Mutations in a minibinder against a bacterial decarboxylase

The target is bacterial 2-oxo-4-hydroxy-4-carboxy-5-ureidoimidazoline decarboxylase.

Target sequence: MTSPGLERFNTASDEAVRRLLLGCADVPRWADEVAAGRPYADVEAALRAARTAAEPWTDGEVDAALARHPRIGERAEGQARDAAHSRREQSGVDPADTDVARRLREGNRAYEDRFGHVFLIRAAGRSAAEILAALDQRLTHDPETERRTAAEQLREIAVLRLQGELA

Starting binder sequence: SKKEEIEAIALILMEYFLKDMGFSEEEIKEIMSKGEDAEDLVKYLRKNYPKKGLEKYLNEFEEELKKIQ

Structure prediction before any mutation:
Amino acid sequence: MTSPGLERFNTASDEAVRRLLLGCADVPRWADEVAAGRPYADVEAALRAARTAAEPWTDGEVDAALARHPRIGERAEGQARDAAHSRREQSGVDPADTDVARRLREGNRAYEDRFGHVFLIRAAGRSAAEILAALDQRLTHDPETERRTAAEQLREIAVLRLQGELA
Amino acid sequence: SKKEEIEAIALILMEYFLKDMGFSEEEIKEIMSKGEDAEDLVKYLRKNYPKKGLEKYLNEFEEELKKIQ
Repeated sequence: MTSPGLERFNTASDEAVRRLLLGCADVPRWADEVAAGRPYADVEAALRAARTAAEPWTDGEVDAALARHPRIGERAEGQARDAAHSRREQSGVDPADTDVARRLREGNRAYEDRFGHVFLIRAAGRSAAEILAALDQRLTHDPETERRTAAEQLREIAVLRLQGELA
Repeated sequence: SKKEEIEAIALILMEYFLKDMGFSEEEIKEIMSKGEDAEDLVKYLRKNYPKKGLEKYLNEFEEELKKIQ
């Protein structure tokens, strides 16, 4: 199914489309492969190409792309301070059941401290509880497993961003 | 309070959503300043960013907000 966004994508200059794709994921080899597949017959075809292009991304590509992603809210230090303060004032309450916001902030900080990069997850369509569960699970990963998991999320986010551009 | 905790959760989810949609850290800071709660921010986004293709995801986000009420 062709949309105005898809028509613009299919007919844009190589330079313009590469810039757009790098905004979806800062992985030049991926961007070049998706661009080279134009014209796409419909949005699904473009998204299918985006899901598979340049697979697998190299460790260097993943590390570079992760380094460019913004962190959640203010720097983790500021949010960790707020979370620590809230925890101390929260006496007699089970933190796992009553302070999801604090756990999200603390989990993001713990993740960044352990792995050295931002916690990435395709959050659209996930509840706060699902994001917390993912944080808890991914904190148990060894570094190589987590790099692959983060790469999967980078690609899912890239597909999400492209879908928004092609609408 | 529980109402304040629910709103804090909603605002954190909004930040995740904005990062996924490709907003920069500076854009997110500005957007987060435009309303007092997540519902205000959804209205702001619908009004001011219609070309980003956000409508489907804003609808999904609002459904998640209802679940944490």

All structures and binding outcomes here are predicted, and none has been measured.

The first design introduces E55D and E64Y into the starting binder. Glu55 has no stable target contact, while Glu64 rests against target Arg126 and Ser127. The predicted effect is neutral, and the starting binder remains the current lead. Asp55 is also off the interface. Tyr64 keeps Ser127 and trades Arg126 for a hydrogen bond to the target's Ala128 backbone, perhaps an even exchange.

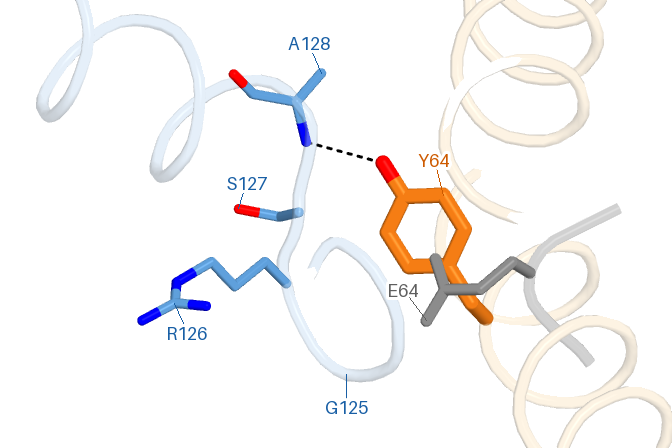
E64Y beside target Arg126, Ser127 and Ala128, with the old side chain gray, the new one orange and target residues blue. In every panel, a dashed line is a polar contact in that particular model; the discussion ignores those that don't recur across predictions.

I12V shortens a side chain in the binder's first helix that touches target Ala101, Leu104 and Arg105. Its predicted effect is negligible, and it is not kept. Val12 retains Ala101 and Leu104, suggesting that reaching Arg105 matters little.

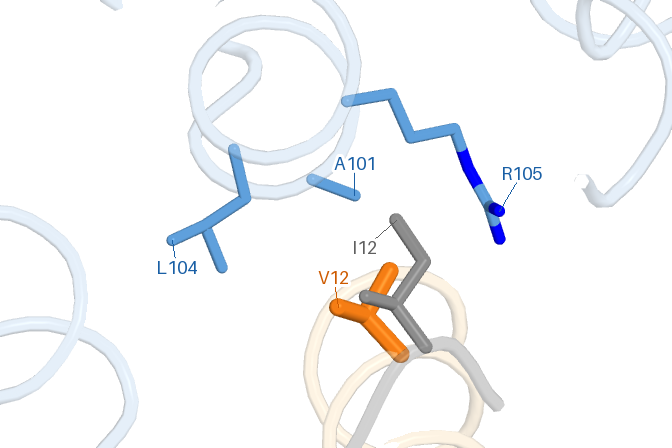
I12V with target Ala101, Leu104 and Arg105.

Y57L and E64K alter the binder's fourth helix, where Tyr57 touches target Leu160 and hydrogen-bonds to Gln163, and Glu64 meets target Arg126 and Ser127. The pair has a negative predicted effect and is dropped. Leu57 keeps only Leu160, while Lys64 bonds to the target backbone at Ala123 and Arg126. Contacts also disappear along the first helix, and neither mutation can be blamed alone.

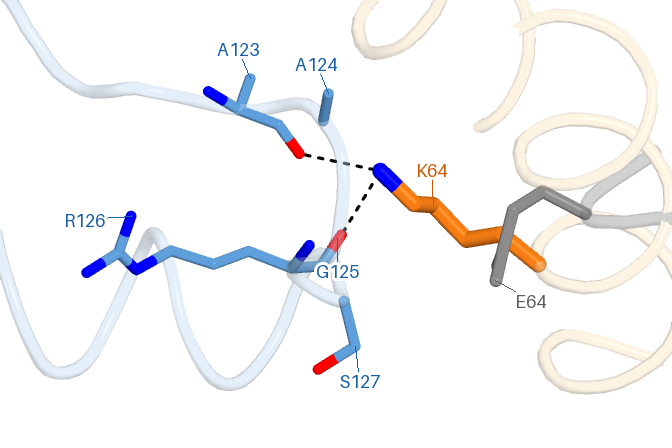
E64K beside target Ala123 through Ser127.

E64V changes only the glutamate lying against target Arg126 and Ser127. The predicted effect is negative, so Glu64 stays. Val64 finds no lasting partner and the binder shifts, probably because a short, nonpolar side chain cannot engage this loop.

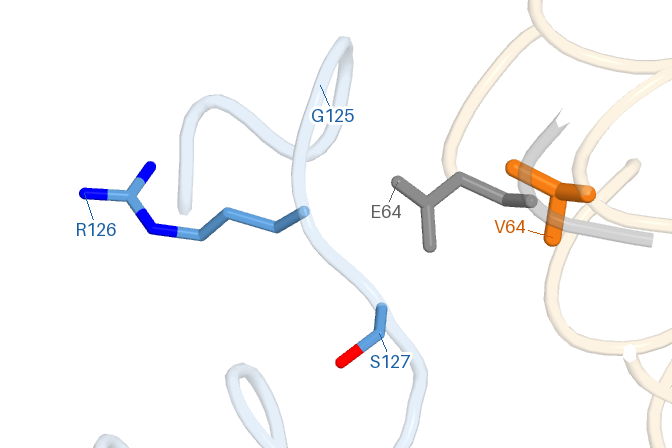
E64V with target Gly125, Arg126 and Ser127.

G22R replaces a binder loop glycine that grazes target Arg161. This is predicted to have a negative effect and is discarded. Arg22 touches target His69 and Arg161 and bonds to the target's Leu22 backbone, but binder Lys19 and Asp20 lose their backbone hydrogen bonds to Arg161. The added bulk and positive charge may displace that arginine.

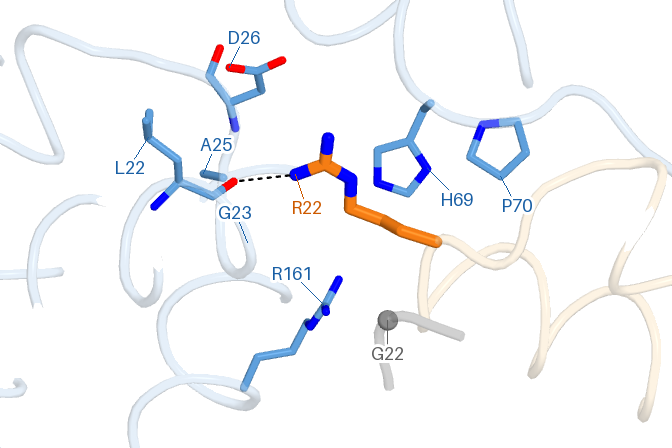
G22R among target Leu22, His69 and Arg161.

The next design combines I9H and F23M. Ile9 sits against target Val100 and Ala101, and Phe23, in a binder loop, brushes target Pro70. With a negative predicted effect, neither is retained. His9 touches only Val100, Met23 has no stable contact, and the binder moves, losing hydrogen bonds to target Pro70 and Gly73. Histidine may fit poorly, though its role is not isolated.

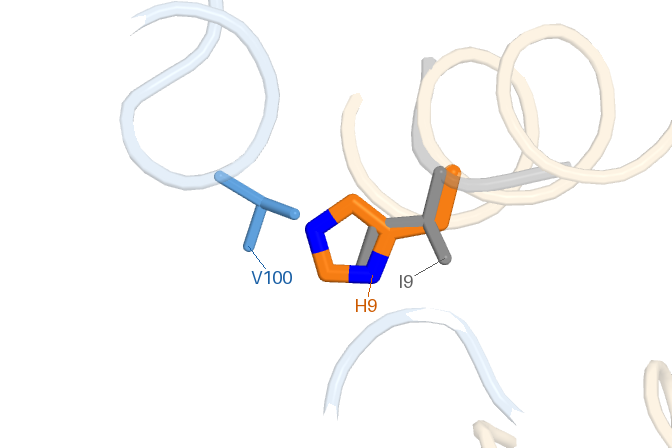
I9H near target Val100, with the old binder superimposed on the new pose.

E5H replaces a first-helix glutamate that touches target Thr98. The predicted effect is negative, and the current lead stands. His5 keeps Thr98 and adds target Asp99 and Val100, so the contacts do not explain the decline.

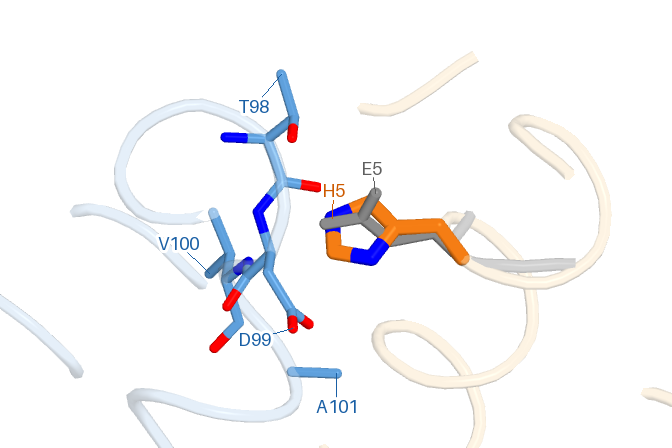
E5H with target Thr98, Asp99 and Val100.

Y16Q is paired with E64K. Binder Tyr16 nestles among target Ile72, Phe119, Ile121, Ala123 and Ile131 and hydrogen-bonds to Asn108, while binder Glu64 meets target Arg126 and Ser127. Here the predicted effect is strongly negative, and both are rejected. The binder can no longer be placed reliably on the target. Removing the ring from a hydrophobic pocket is the likeliest cause, although E64K may contribute.

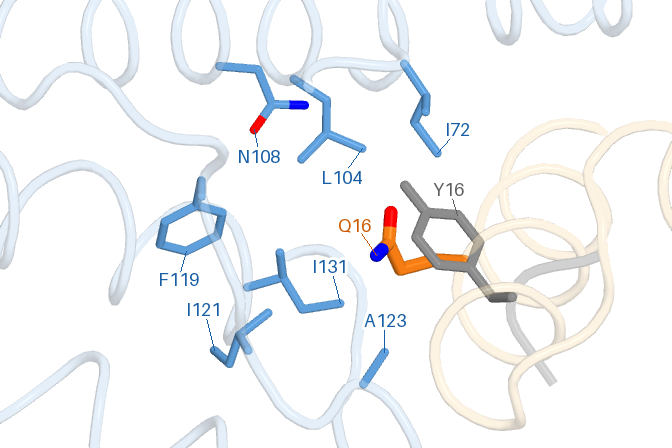
Y16Q amid target Ile72, Asn108, Phe119, Ile121 and Ile131.

K29A truncates a second-helix lysine in marginal contact with target Glu74. The prediction is essentially unchanged, and Lys29 stays. Ala29 touches target Arg75, apparently to little benefit.

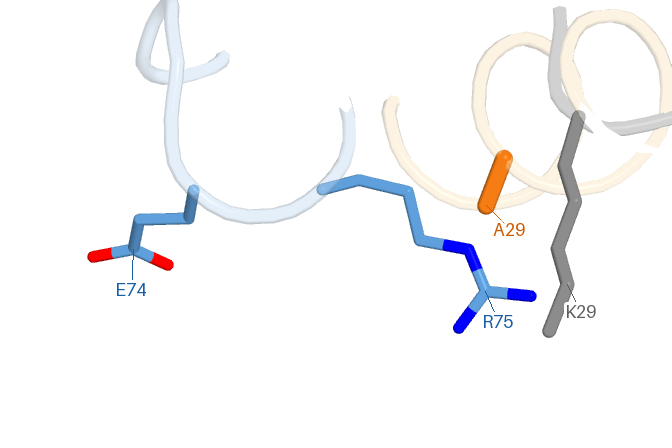
K29A beside target Glu74 and Arg75.

K19Q removes a charge from the first helix. Lys19 lies along target Pro70, Arg71 and Ile72, hydrogen-bonding to the backbone of the first two, while its own backbone bonds to target Arg161. The predicted effect is positive, making this design the current lead. Gln19 preserves the Pro70 and Arg161 bonds and the Ile72 contact, leaves Arg71 and reaches target Leu120. A neutral amide may suit this partly hydrophobic, arginine-flanked site better than a positive charge.

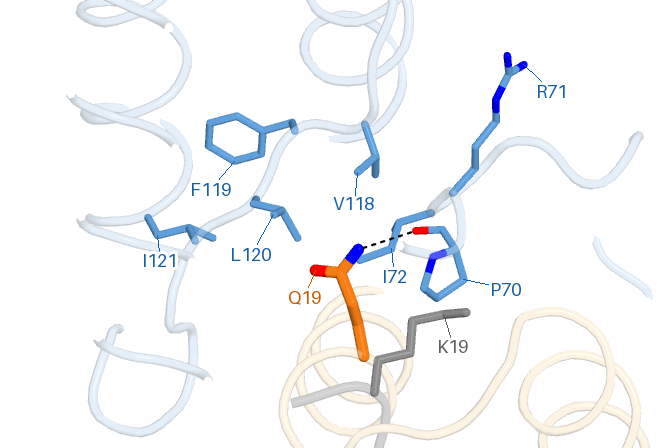
K19Q with target Pro70, Arg71, Ile72 and Leu120.

E5K reverses the charge of a residue that now only skims target Thr98. Its predicted effect is neutral, and it is set aside. Lys5 reaches target Val93 and Asp97, contacts that seem to add little.

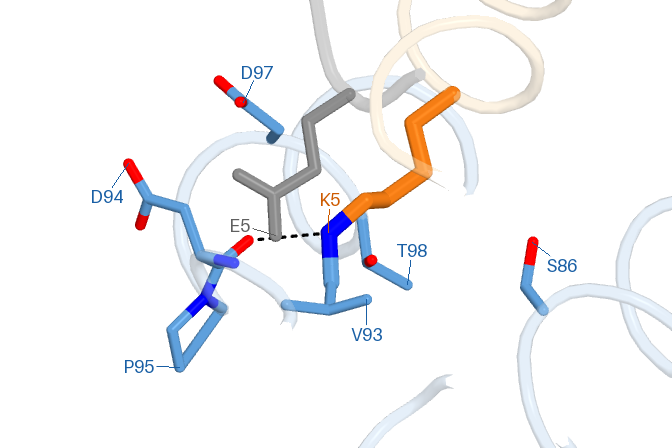
E5K near target Val93, Asp97 and Thr98.

E15L and Y57F come together. Glu15 touches target Ile72, while Tyr57 rests on target Leu160 and hydrogen-bonds to its backbone and to Gln163. The combined predicted effect is negative, so neither carries forward. Leu15 meets target Ile72, Ala76 and Glu77, and Phe57 moves to target Ala124. The binder shifts and sheds contacts at its positions 9, 12 and 25, which may outweigh the gains.

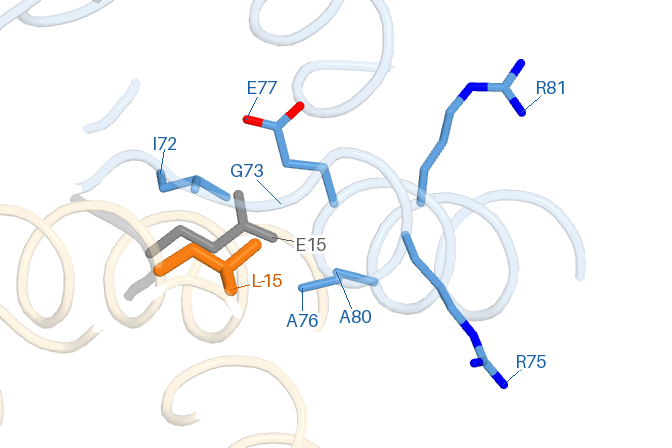
E15L beside target Ile72, Ala76 and Glu77.

Another design joins E5K with I9T. Glu5 lightly touches target Thr98, and Ile9 lies against target Val100 and Ala101. A positive predicted effect brings both into the current lead. Lys5 meets target Asp99, while Thr9 keeps Val100 and hydrogen-bonds to the Ala101 backbone. Since E5K alone is neutral, the gain probably comes from threonine's hydroxyl or from the combination.

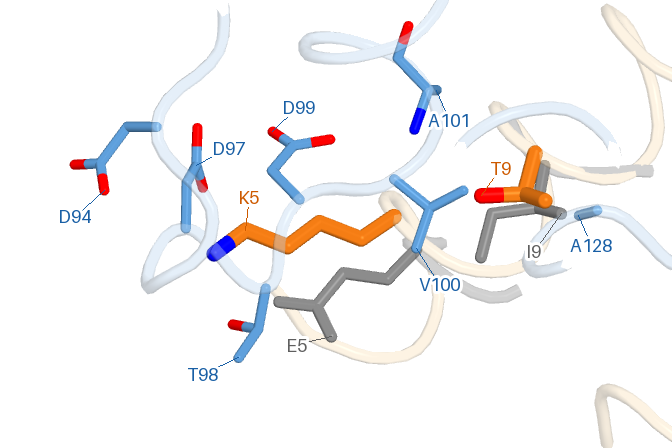
E5K and I9T with target Asp99, Val100 and Ala101.

E25S and G53S alter the second and fourth helices, where Glu25 touches target Pro70 and Gly53 scarcely reaches target Gly164. The predicted effect is negligible, and neither is adopted. Ser25 keeps Pro70 and Ser53 settles against Gly164, leaving much the same interface.

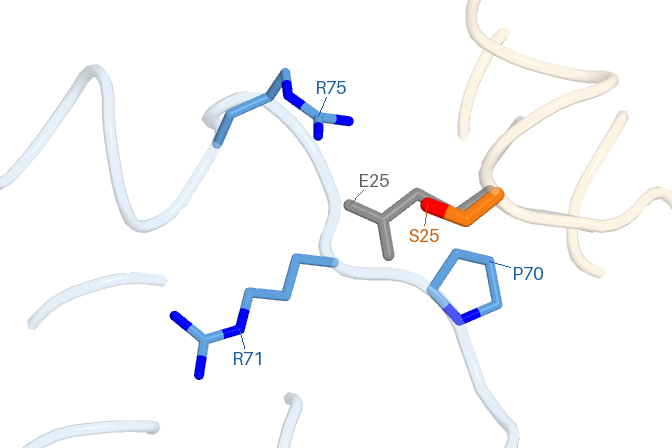
E25S near target Pro70, Arg71 and Arg75.

I12L moves the branch point of the side chain facing target Ala101, Leu104 and Arg105. The predicted effect is neutral, so Ile12 remains. Leu12 has the same partners, suggesting that this patch accepts several aliphatic shapes.

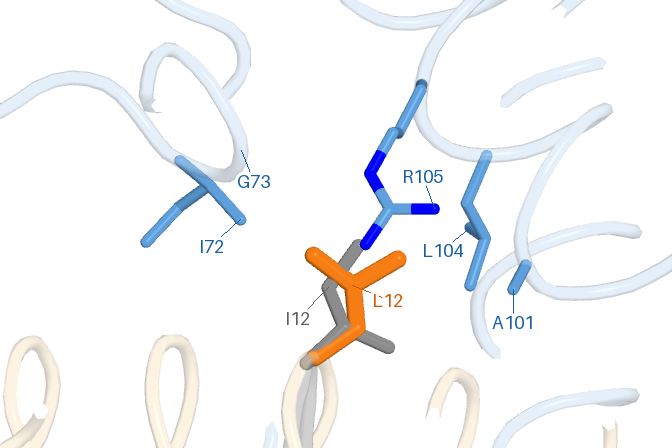
I12L against target Ala101, Leu104 and Arg105.

Y57I replaces the tyrosine that leans on target Leu160 and bonds to its backbone. The predicted effect is positive, and the mutation joins the current lead. Ile57 touches Leu160 without that bond. Binder Met21 loses Leu160, but binder Phe17 gains target Ala123 and Ala124, and binder Lys51 forms a salt bridge with target Glu165. Isoleucine may let the binder seat better. Leucine and phenylalanine appear here only alongside other mutations, so their own effects are unknown.

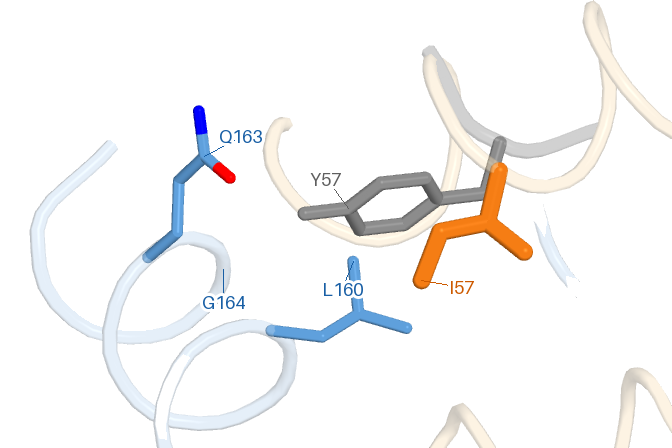
Y57I with target Leu160, Gln163 and Gly164.

F17Y adds a hydroxyl to the first-helix ring resting on target Ala123 and Ala124. This has a positive predicted effect and is kept. Tyr17 retains both contacts and hydrogen-bonds to the target backbone at Ala123, Gly125 and Arg126, while binder Tyr16 gains target Leu104. The hydroxyl probably satisfies exposed backbone groups in this loop without sacrificing packing.

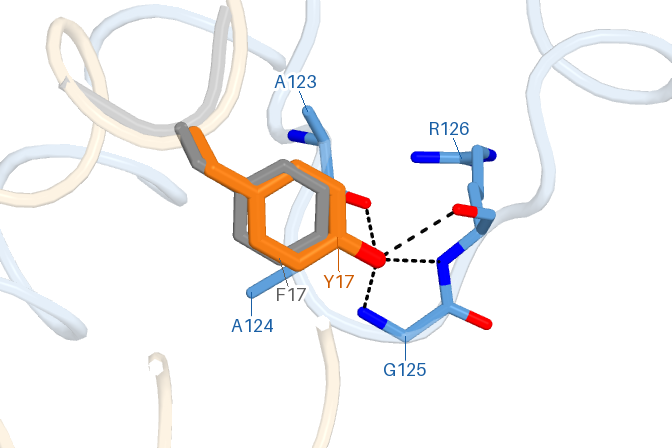
F17Y beside target Ala123, Ala124, Gly125 and Arg126.

The best design overall carries E5K, I9T, F17Y, K19Q and Y57I. Its interface is modelled with confidence, and the predicted effect relative to the start is strongly positive.

Final binder sequence: SKKEKIEATALILMEYYLQDMGFSEEEIKEIMSKGEDAEDLVKYLRKNYPKKGLEKILNEFEEELKKIQ

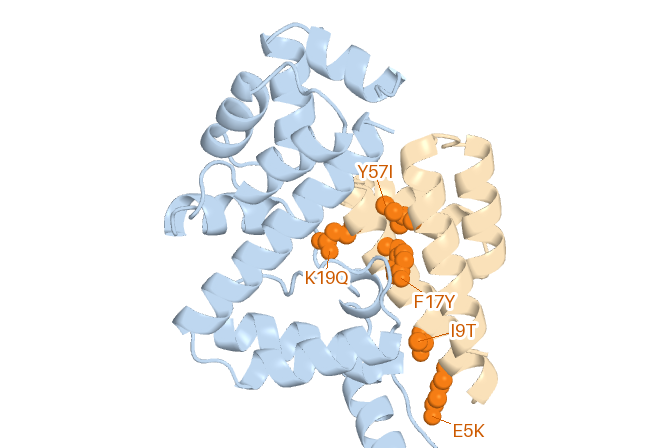
The final complex, with the target pale blue, the binder pale orange and the mutated side chains as orange spheres.

The predictions favor an interface carried by the binder's first helix. Tyr16 fills the hydrophobic pocket around target Phe119 and Ile121, and Tyr17 bonds to the backbone of the adjoining loop, as does the unmutated binder Asp20. They also favor neutral glutamine at binder position 19, an aliphatic residue at 12, and threonine at 9, tested only with lysine at 5. On the fourth helix, they prefer isoleucine at 57 against target Leu160, and a side chain at 64 that reaches target Ser127, such as glutamate.

The predictions argue against histidine at binder position 5, valine at 64 and arginine at 22, where glycine leaves the backbone bonds to target Arg161 intact. Above all, though the evidence comes from a paired mutation, they favor keeping the ring of Tyr16.